Interviewer: What is the target, and where does the binder sit on it?

Designer: It is an acyl carrier protein from an unclassified member of Candidatus Omnitrophota. The site spans helices and adjoining loops, where methionine and leucine side chains lie among acidic residues.

Interviewer: The target's sequence is: MAAIKTENLEKELRSLIAEIIEVEEEKITLDASFVEDLGMDSMMALEILAAIEKKYKLRVPEEHLTKITNLKQVLNTTKEFLGKK

The starting design, a minibinder of 92 residues, is: NEYDVDPNGTAPELRRLLRRLQARFYELAAEYMPVRDDYKRTQRYLERDLGGDRAAMERTREIYYALRADFADQIEAVLAKARQAKALLAAQ

Computed backbone of the complex, before any changes:
């Protein structure tokens, strides 16, 4: 159950991030750096955070912008705030 | 101004400043995101409904990215001040 939920969350986040950064989903591996490997700029990090808040009905403090670095970190952060819901 | 960091500020003053900076960040984000949404909608309209008017798409893009850069500057200034205030609090 948790593994299925995590897998669905990962797929959803990959799609959301790919749309914002404007890259193919296949390029978004767990460890690929959004800045170094995928060309993310600083405003895209805000856009990703806002999209996550809207999609999952969360409030994520702005200090977590530093977690918008790769899919693994976004996944872990999103799981953290979903667990606090 | 009300967002400037006083290097000699007390801990309560710095915490109040951090709350103001957080509020300012969300205010800027709430102002920016509709601008982005409108831009994306306008680009789809220009591409699909007006036969891909490339000149209009390029003019709109230039205007949007200038606005986006202005928002980026304001947001980075807020974040930098927050980092400074947090560093000062940690030193106390």
């Amino acid at each position: 159950m948790a593994a299925i939920k995590t897998e669905n969350l990962e797929k959803e986040l990959r799609s959301l991030i790919a749309e914002i950064i404007e890259v193919e989903e296949e390029k978004i591996t767990l460890d690929a750096s959004f800045v170094e490997d995928l060309g993310m700029d600083s405003m895209m990090a805000l856009e990703i955070l806002a999209a996550i808040e809207k999609k999952y009905k969360l409030r994520v403090p702005e200090e977590h912008l530093t977690k918008i670095t790769n899919l693994k970190q976004v996944l872990n952060t999103t799981k953290e705030f979903l667990g606090k819901k | 101004n009300e967002y400037d960091v006083d290097p000699n500020g007390t801990a309560p003053e710095l915490r109040r400043l951090l709350r103001r900076l957080q509020a300012r960040f969300y205010e800027l984000a709430a102002e920016y995101m509709p601008v982005r949404d409108d831009y994306k909608r306008t680009q789809r309209y220009l591409e699909r409904d007006l036969g891909g008017d490339r000149a209009a798409m390029e003019r709109t893009r230039e205007i949007y990215y200038a606005l986006r850069a202005d928002f980026a500057d304001q947001i980075e200034a807020v974040l930098a001040k927050a980092r400074q205030a947090k560093a000062l609090l940690a030193a106390q």

What does the comparison between mutants rest on?

Designer: Every effect comes from a structure prediction model's assessment of the interface, so structures and outcomes alike are computed, not measured. Each mutant is compared with the baseline, the best design so far.

Interviewer: How does the starting design meet the site?

Designer: With two helices. The binder's F25, A29, Y32 and M33 on helix 1, and A72 and I75 on helix 2, gather around target M43 and L46. Binder R36, K40 and R68 pair with acidic side chains, while Q22 and Y26 make hydrogen bonds. From here on, residues are the binder's unless I assign them to the target.

Interviewer: What happens with K40Q and A72R together?

Designer: The mutant ranks far worse. K40 forms a salt bridge with target E22, which the neutral glutamine only grazes. R72 still lies against target M43, as the alanine does, but Y32 and M33 lose their packing on target L46. Either the lost charge pair or the added bulk could be responsible.

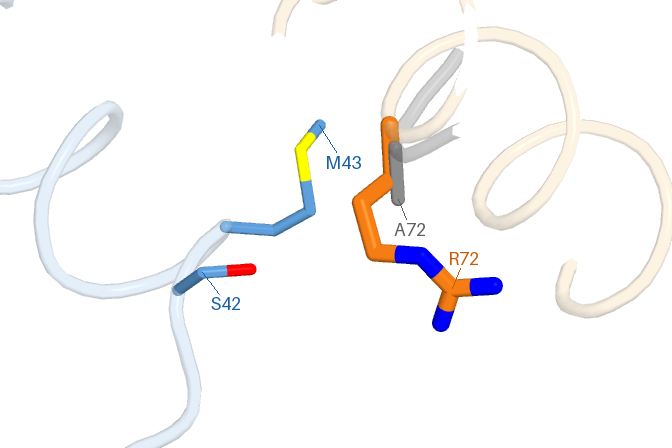
A72R beside target S42 and M43, with the old side chain gray, the new one orange and target residues blue. In every panel, a dashed line is a polar contact in that particular model; the discussion ignores those that don't recur across predictions.

Interviewer: And R68Y, on helix 2?

Designer: It also ranks far worse. R68 makes salt bridges to target D41 and E47 while resting on target M43, so both its charge and its long carbon chain suit this spot. Tyrosine cannot supply that charge. The mutant has no reliably predicted placement, so its new contacts are unknown.

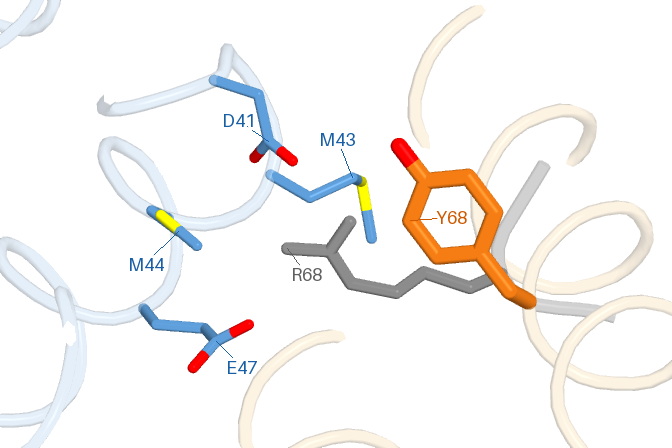
R68Y with target D41, M43, M44 and E47.

Interviewer: How does Y32F fare?

Designer: Far worse than the baseline. Y32 packs against target M43, L46 and E47, and hydrogen bonds to that glutamate. Phenylalanine, lacking the hydroxyl, still touches target M43 and E47 but loses the bond, and both it and M33 lose contact with target L46. The hydroxyl probably helps to position this stretch of helix.

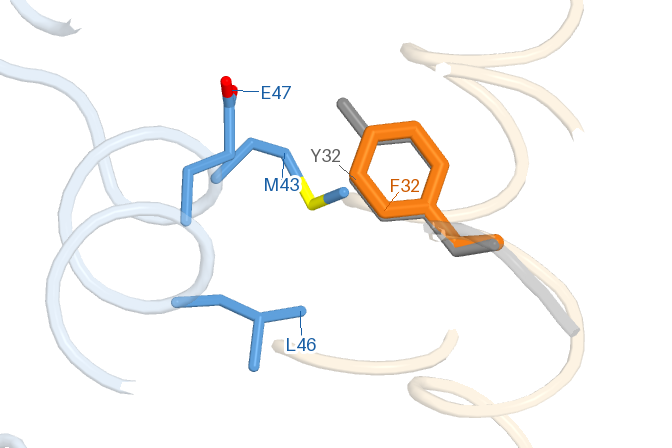
Y32F with target M43, L46 and E47.

Interviewer: What about R36Q with A72Q?

Designer: That pair ranks far worse. In the baseline, R36 lies along target E47 and forms a salt bridge with it, and A72 sits against target M43. The edits remove a charge and put a larger, polar group beside the methionine. The predicted arrangement is too uncertain to describe, and neither edit can be singled out.

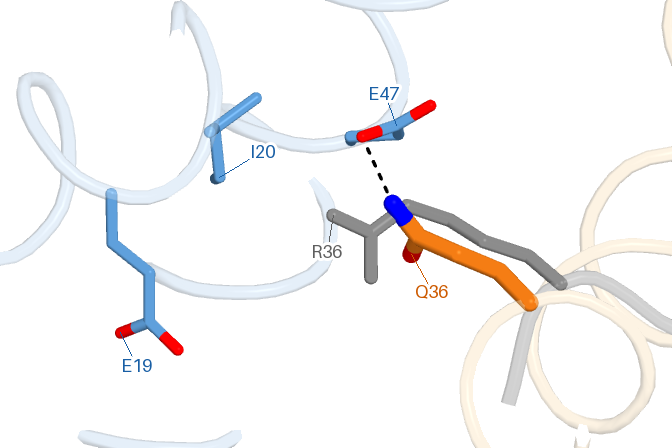
R36Q with target E19, I20 and E47.

Interviewer: What does R41A do, on helix 1?

Designer: It leaves the ranking about the same, so the starting design remains the baseline. Neither arginine nor alanine holds a consistent contact with the target here. Elsewhere, Y26 gains packing on target R59 and M33 loses it on target L46, with no clear net effect.

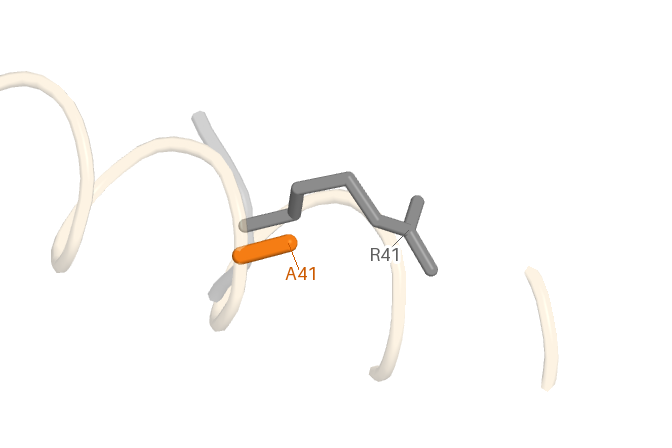
R41A, with no target residue near enough to draw.

Interviewer: And R68I?

Designer: The mutant ranks far worse. Isoleucine is hydrophobic, but short and uncharged, so it cannot replace the salt bridges to target D41 and E47, and the prediction settles on no dependable arrangement. With both an aromatic and an aliphatic replacement faring badly, arginine's charge and reach seem to be what count.

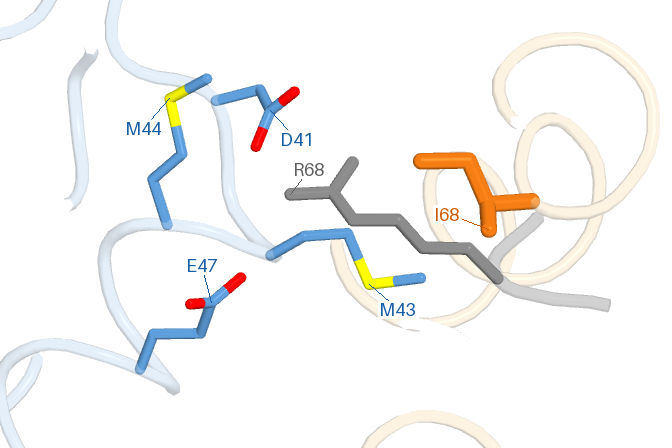
R68I with target D41, M43, M44 and E47.

Interviewer: Where does R36H land?

Designer: About level with the baseline, and it is not kept. Histidine retains the packing on target E47 without the salt bridge. Meanwhile D37 pairs with target K54, R44 pairs with target E19, and Y26 meets target R59. Either the original bridge is dispensable or these new contacts make up for it.

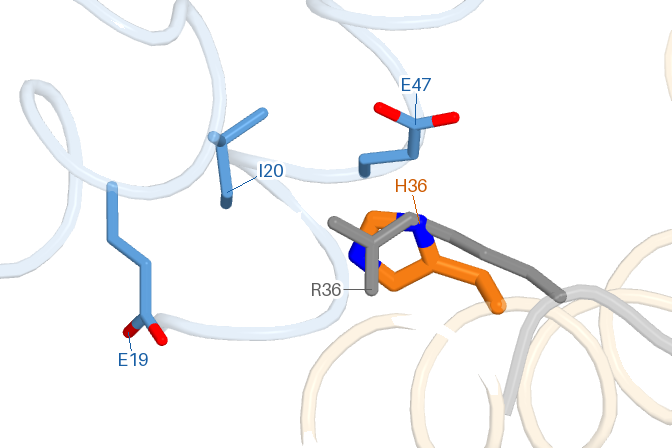
R36H with target E19, I20 and E47.

Interviewer: What about A82L, on helix 2?

Designer: It ranks better and becomes the baseline. The alanine has no stable contact with the target, whereas the longer leucine reaches target E62. K86 also gains a salt bridge to that glutamate, although Q22 loses its hydrogen bond to it. A glutamate has carbons to pack against as well as a charged tip, and using both may explain the gain.

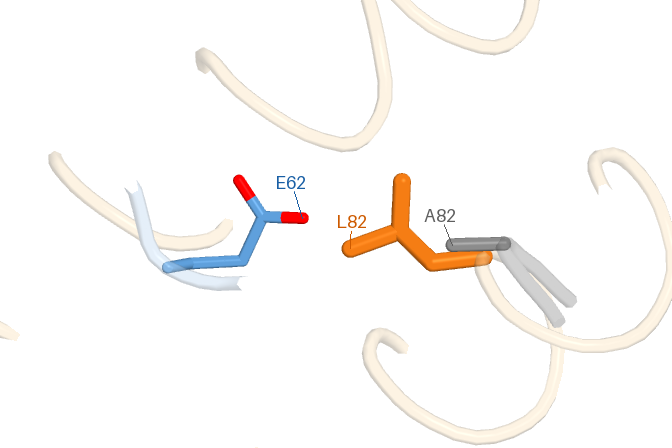
A82L beside target E62.

Interviewer: With L82 in place, what does Y65M do?

Designer: That mutant ranks worse. Neither the tyrosine nor the methionine at this helix 2 position keeps a regular contact with the target, so the contacts do not explain the drop.

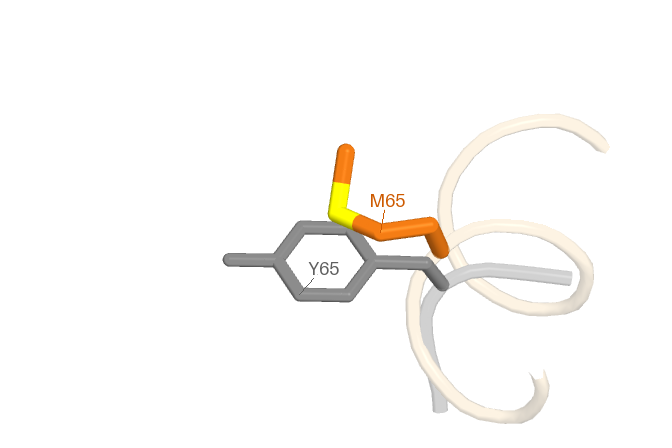
Y65M, with no target residue near enough to draw.

Interviewer: And E76F, on the same helix?

Designer: The ranking hardly moves, and the baseline stands. E76 only brushes target S42, while phenylalanine packs against target S42 and M43. However, A29 loses its contact with target L46, so packing gained in one place may be offset in another.

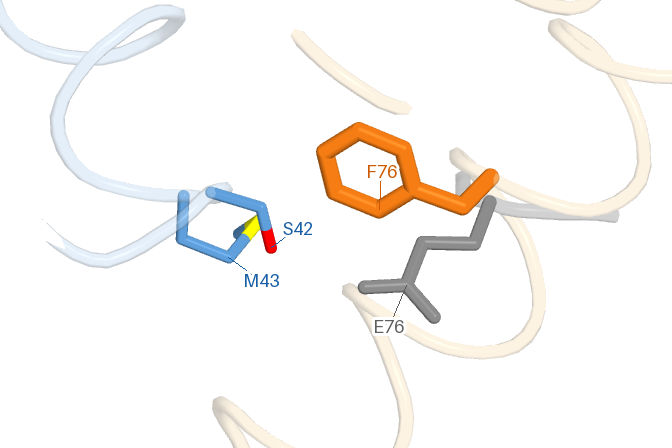
E76F with target S42 and M43.

Interviewer: How do Y64I and A72L fare together?

Designer: They rank far worse. In the baseline, Y64 on helix 2 just grazes target E47, and A72 fits against target M43. The mutant cannot be placed with confidence. Every mutant so far that enlarges position 72 ranks far worse, which suggests limited room, but each carries another edit that could be the cause.

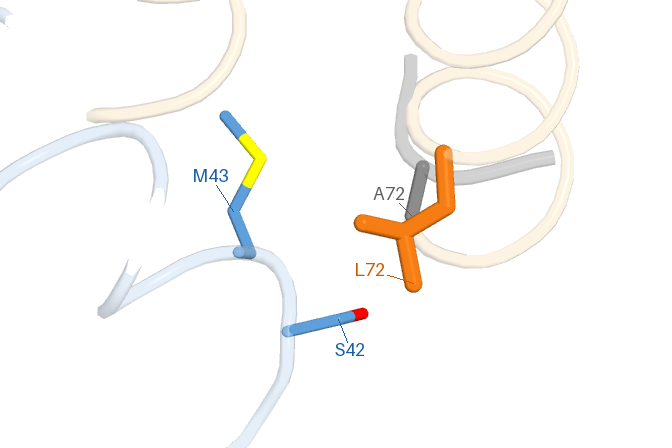
A72L with target S42 and M43.

Interviewer: What about Q22Y with E76Y?

Designer: This one ranks worse. Both original residues make only glancing contact. Y22, on helix 1, now rests on target E62, and Y76 packs against target S42 and hydrogen bonds to its backbone. But Y26 loses its bond to the backbone of target V60, and A29 and I75 come off target L46. The new contacts may cost more valuable ones.

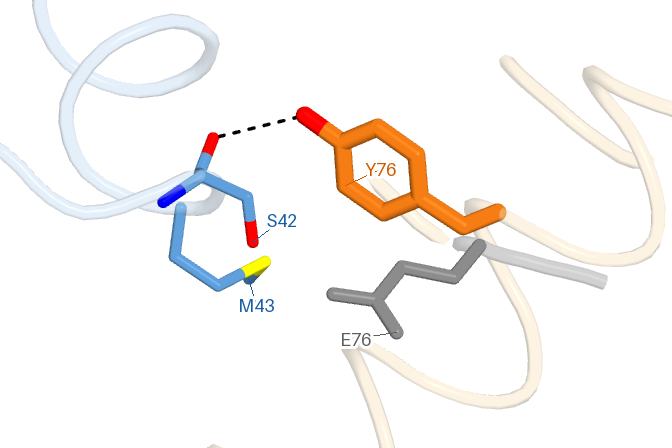
E76Y with target S42 and M43.

Interviewer: And Y26R with A29L, both on helix 1?

Designer: The pair ranks better, and both join A82L in the baseline. Y26 hydrogen bonds to the backbone of target V60 and E62. Arginine keeps the bond to target V60, adds a salt bridge to target E53 and lies against target R59, despite their like charges. L29 only skims target L46 and A50, whereas alanine packs on that leucine. The salt bridge is a plausible source of the gain, but neither edit appears alone.

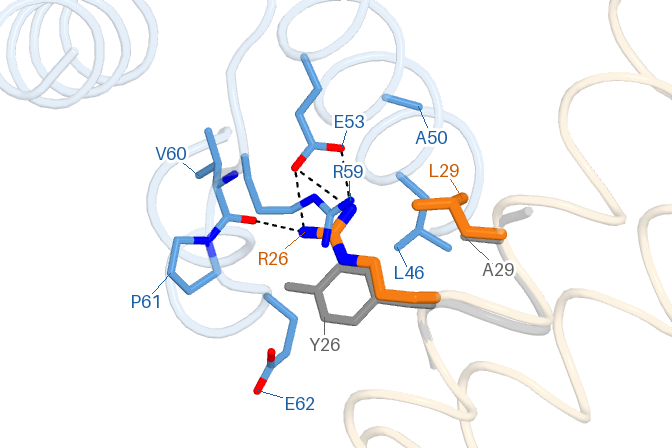
Y26R and A29L with target L46, A50, E53, R59, V60 and E62.

Interviewer: From there, what do R26K and Y32I do?

Designer: They rank worse. Lysine preserves the links to target E53 and V60 but not the packing on target R59. Isoleucine still touches target M43 but gives up the tyrosine's packing and hydrogen bond with target E47. F25 and L29 gain some packing, while A72 leaves target M43. The lost hydrogen bond echoes Y32F, though R26K may also contribute.

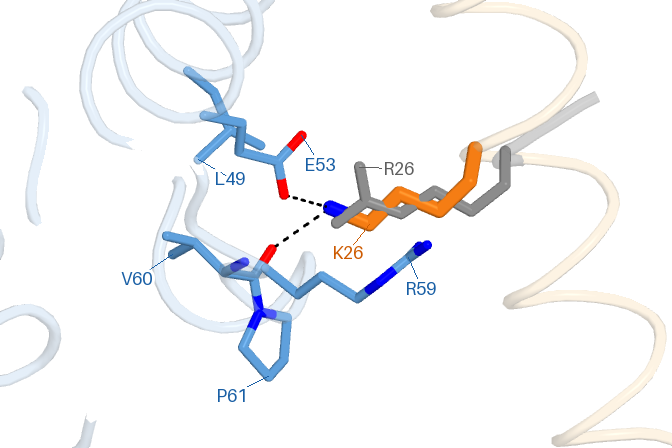
R26K with target L49, E53, R59, V60 and P61.

Interviewer: What happens with R26Y and L29W?

Designer: The result ranks far worse. The restored tyrosine hydrogen bonds to target R59 but lacks arginine's links to target E53 and V60. Tryptophan spreads over target M43, L46, E47 and A50, touching much more than leucine does. Yet F25 loses target L65, and Y32 and M33 lose their packing on target E47. The large ring may displace its neighbours, though its effect cannot be separated from that of R26Y.

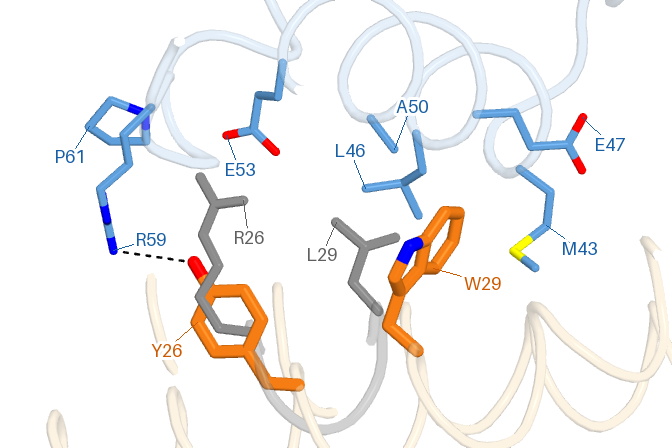
R26Y and L29W with target M43, L46, E47, A50, E53 and R59.

Interviewer: And Y32N by itself?

Designer: It ranks far worse. Asparagine keeps contact with target M43 but neither packs against nor hydrogen bonds to target E47, and M33 loses that glutamate too. A new salt bridge from R61 to target E22 apparently does not compensate. Taken with Y32F, this suggests that the position needs both the ring's reach and the hydroxyl at its tip.

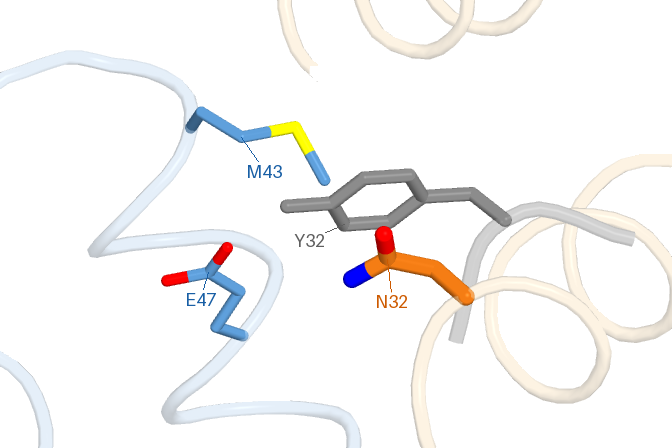
Y32N with target M43 and E47.

Interviewer: How about F25W with R68M?

Designer: That mutant ranks far worse as well. F25 nestles against target L46, E62 and L65, and tryptophan trades the last of these for target L49. Methionine at 68 has no lasting target contact, so the arginine's salt bridges and packing are gone. Y32 also lets go of target E47, although L29 and K40 gain packing. The other replacements at 68 point toward R68M, but the effect of F25W alone is unknown.

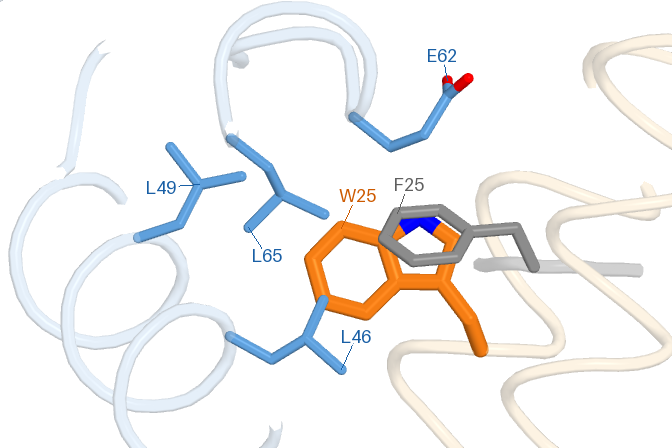
F25W with target L46, L49, E62 and L65.

Interviewer: Which design comes out best overall?

Designer: The one carrying Y26R, A29L and A82L. It ranks far better than the start, and its interface is predicted with confidence. Its sequence is: NEYDVDPNGTAPELRRLLRRLQARFRELLAEYMPVRDDYKRTQRYLERDLGGDRAAMERTREIYYALRADFADQIEAVLAKLRQAKALLAAQ

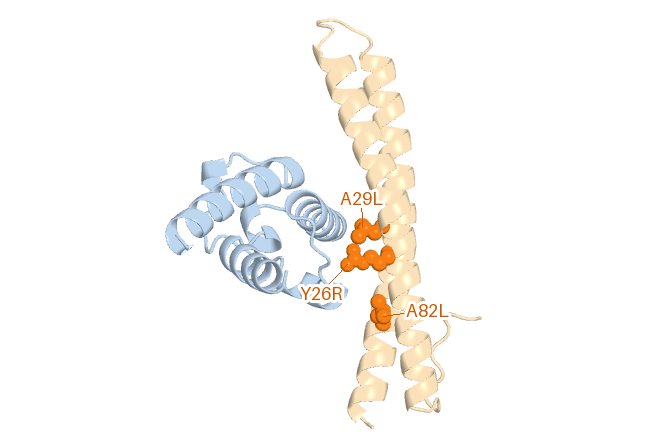
The whole final complex, with the target pale blue, the binder pale orange and the side chains changed by Y26R, A29L and A82L as orange spheres.

Interviewer: So what does this target want from a binder?

Designer: The predictions favor a hydrophobic centre bordered by positive charges. F25, A72 and I75 cover target M43, L46 and L65 between them, and M33 lies on target E47 and A50. The clearest preferences are arginine at 68, bridging target D41 and E47, and tyrosine at 32, packing on target M43 while bonding to target E47. Position 36 is more forgiving, accepting histidine as well as arginine.

Around that centre, they favor leucine at 82 against target E62, which Q22, L79 and K86 also contact in the final design. They favor arginine at 26, reaching target E53 and V60, in combination with leucine at 29, and K40 remains paired with target E22.

They disfavor removing the charge at 68, losing the ring or hydroxyl at 32, and swapping Y65 for methionine. Larger residues at 72 and tryptophan at 25 or 29 are suspect, though only from paired edits. Added bulk seems to bring no benefit when it costs the existing packing on target L46 or E47.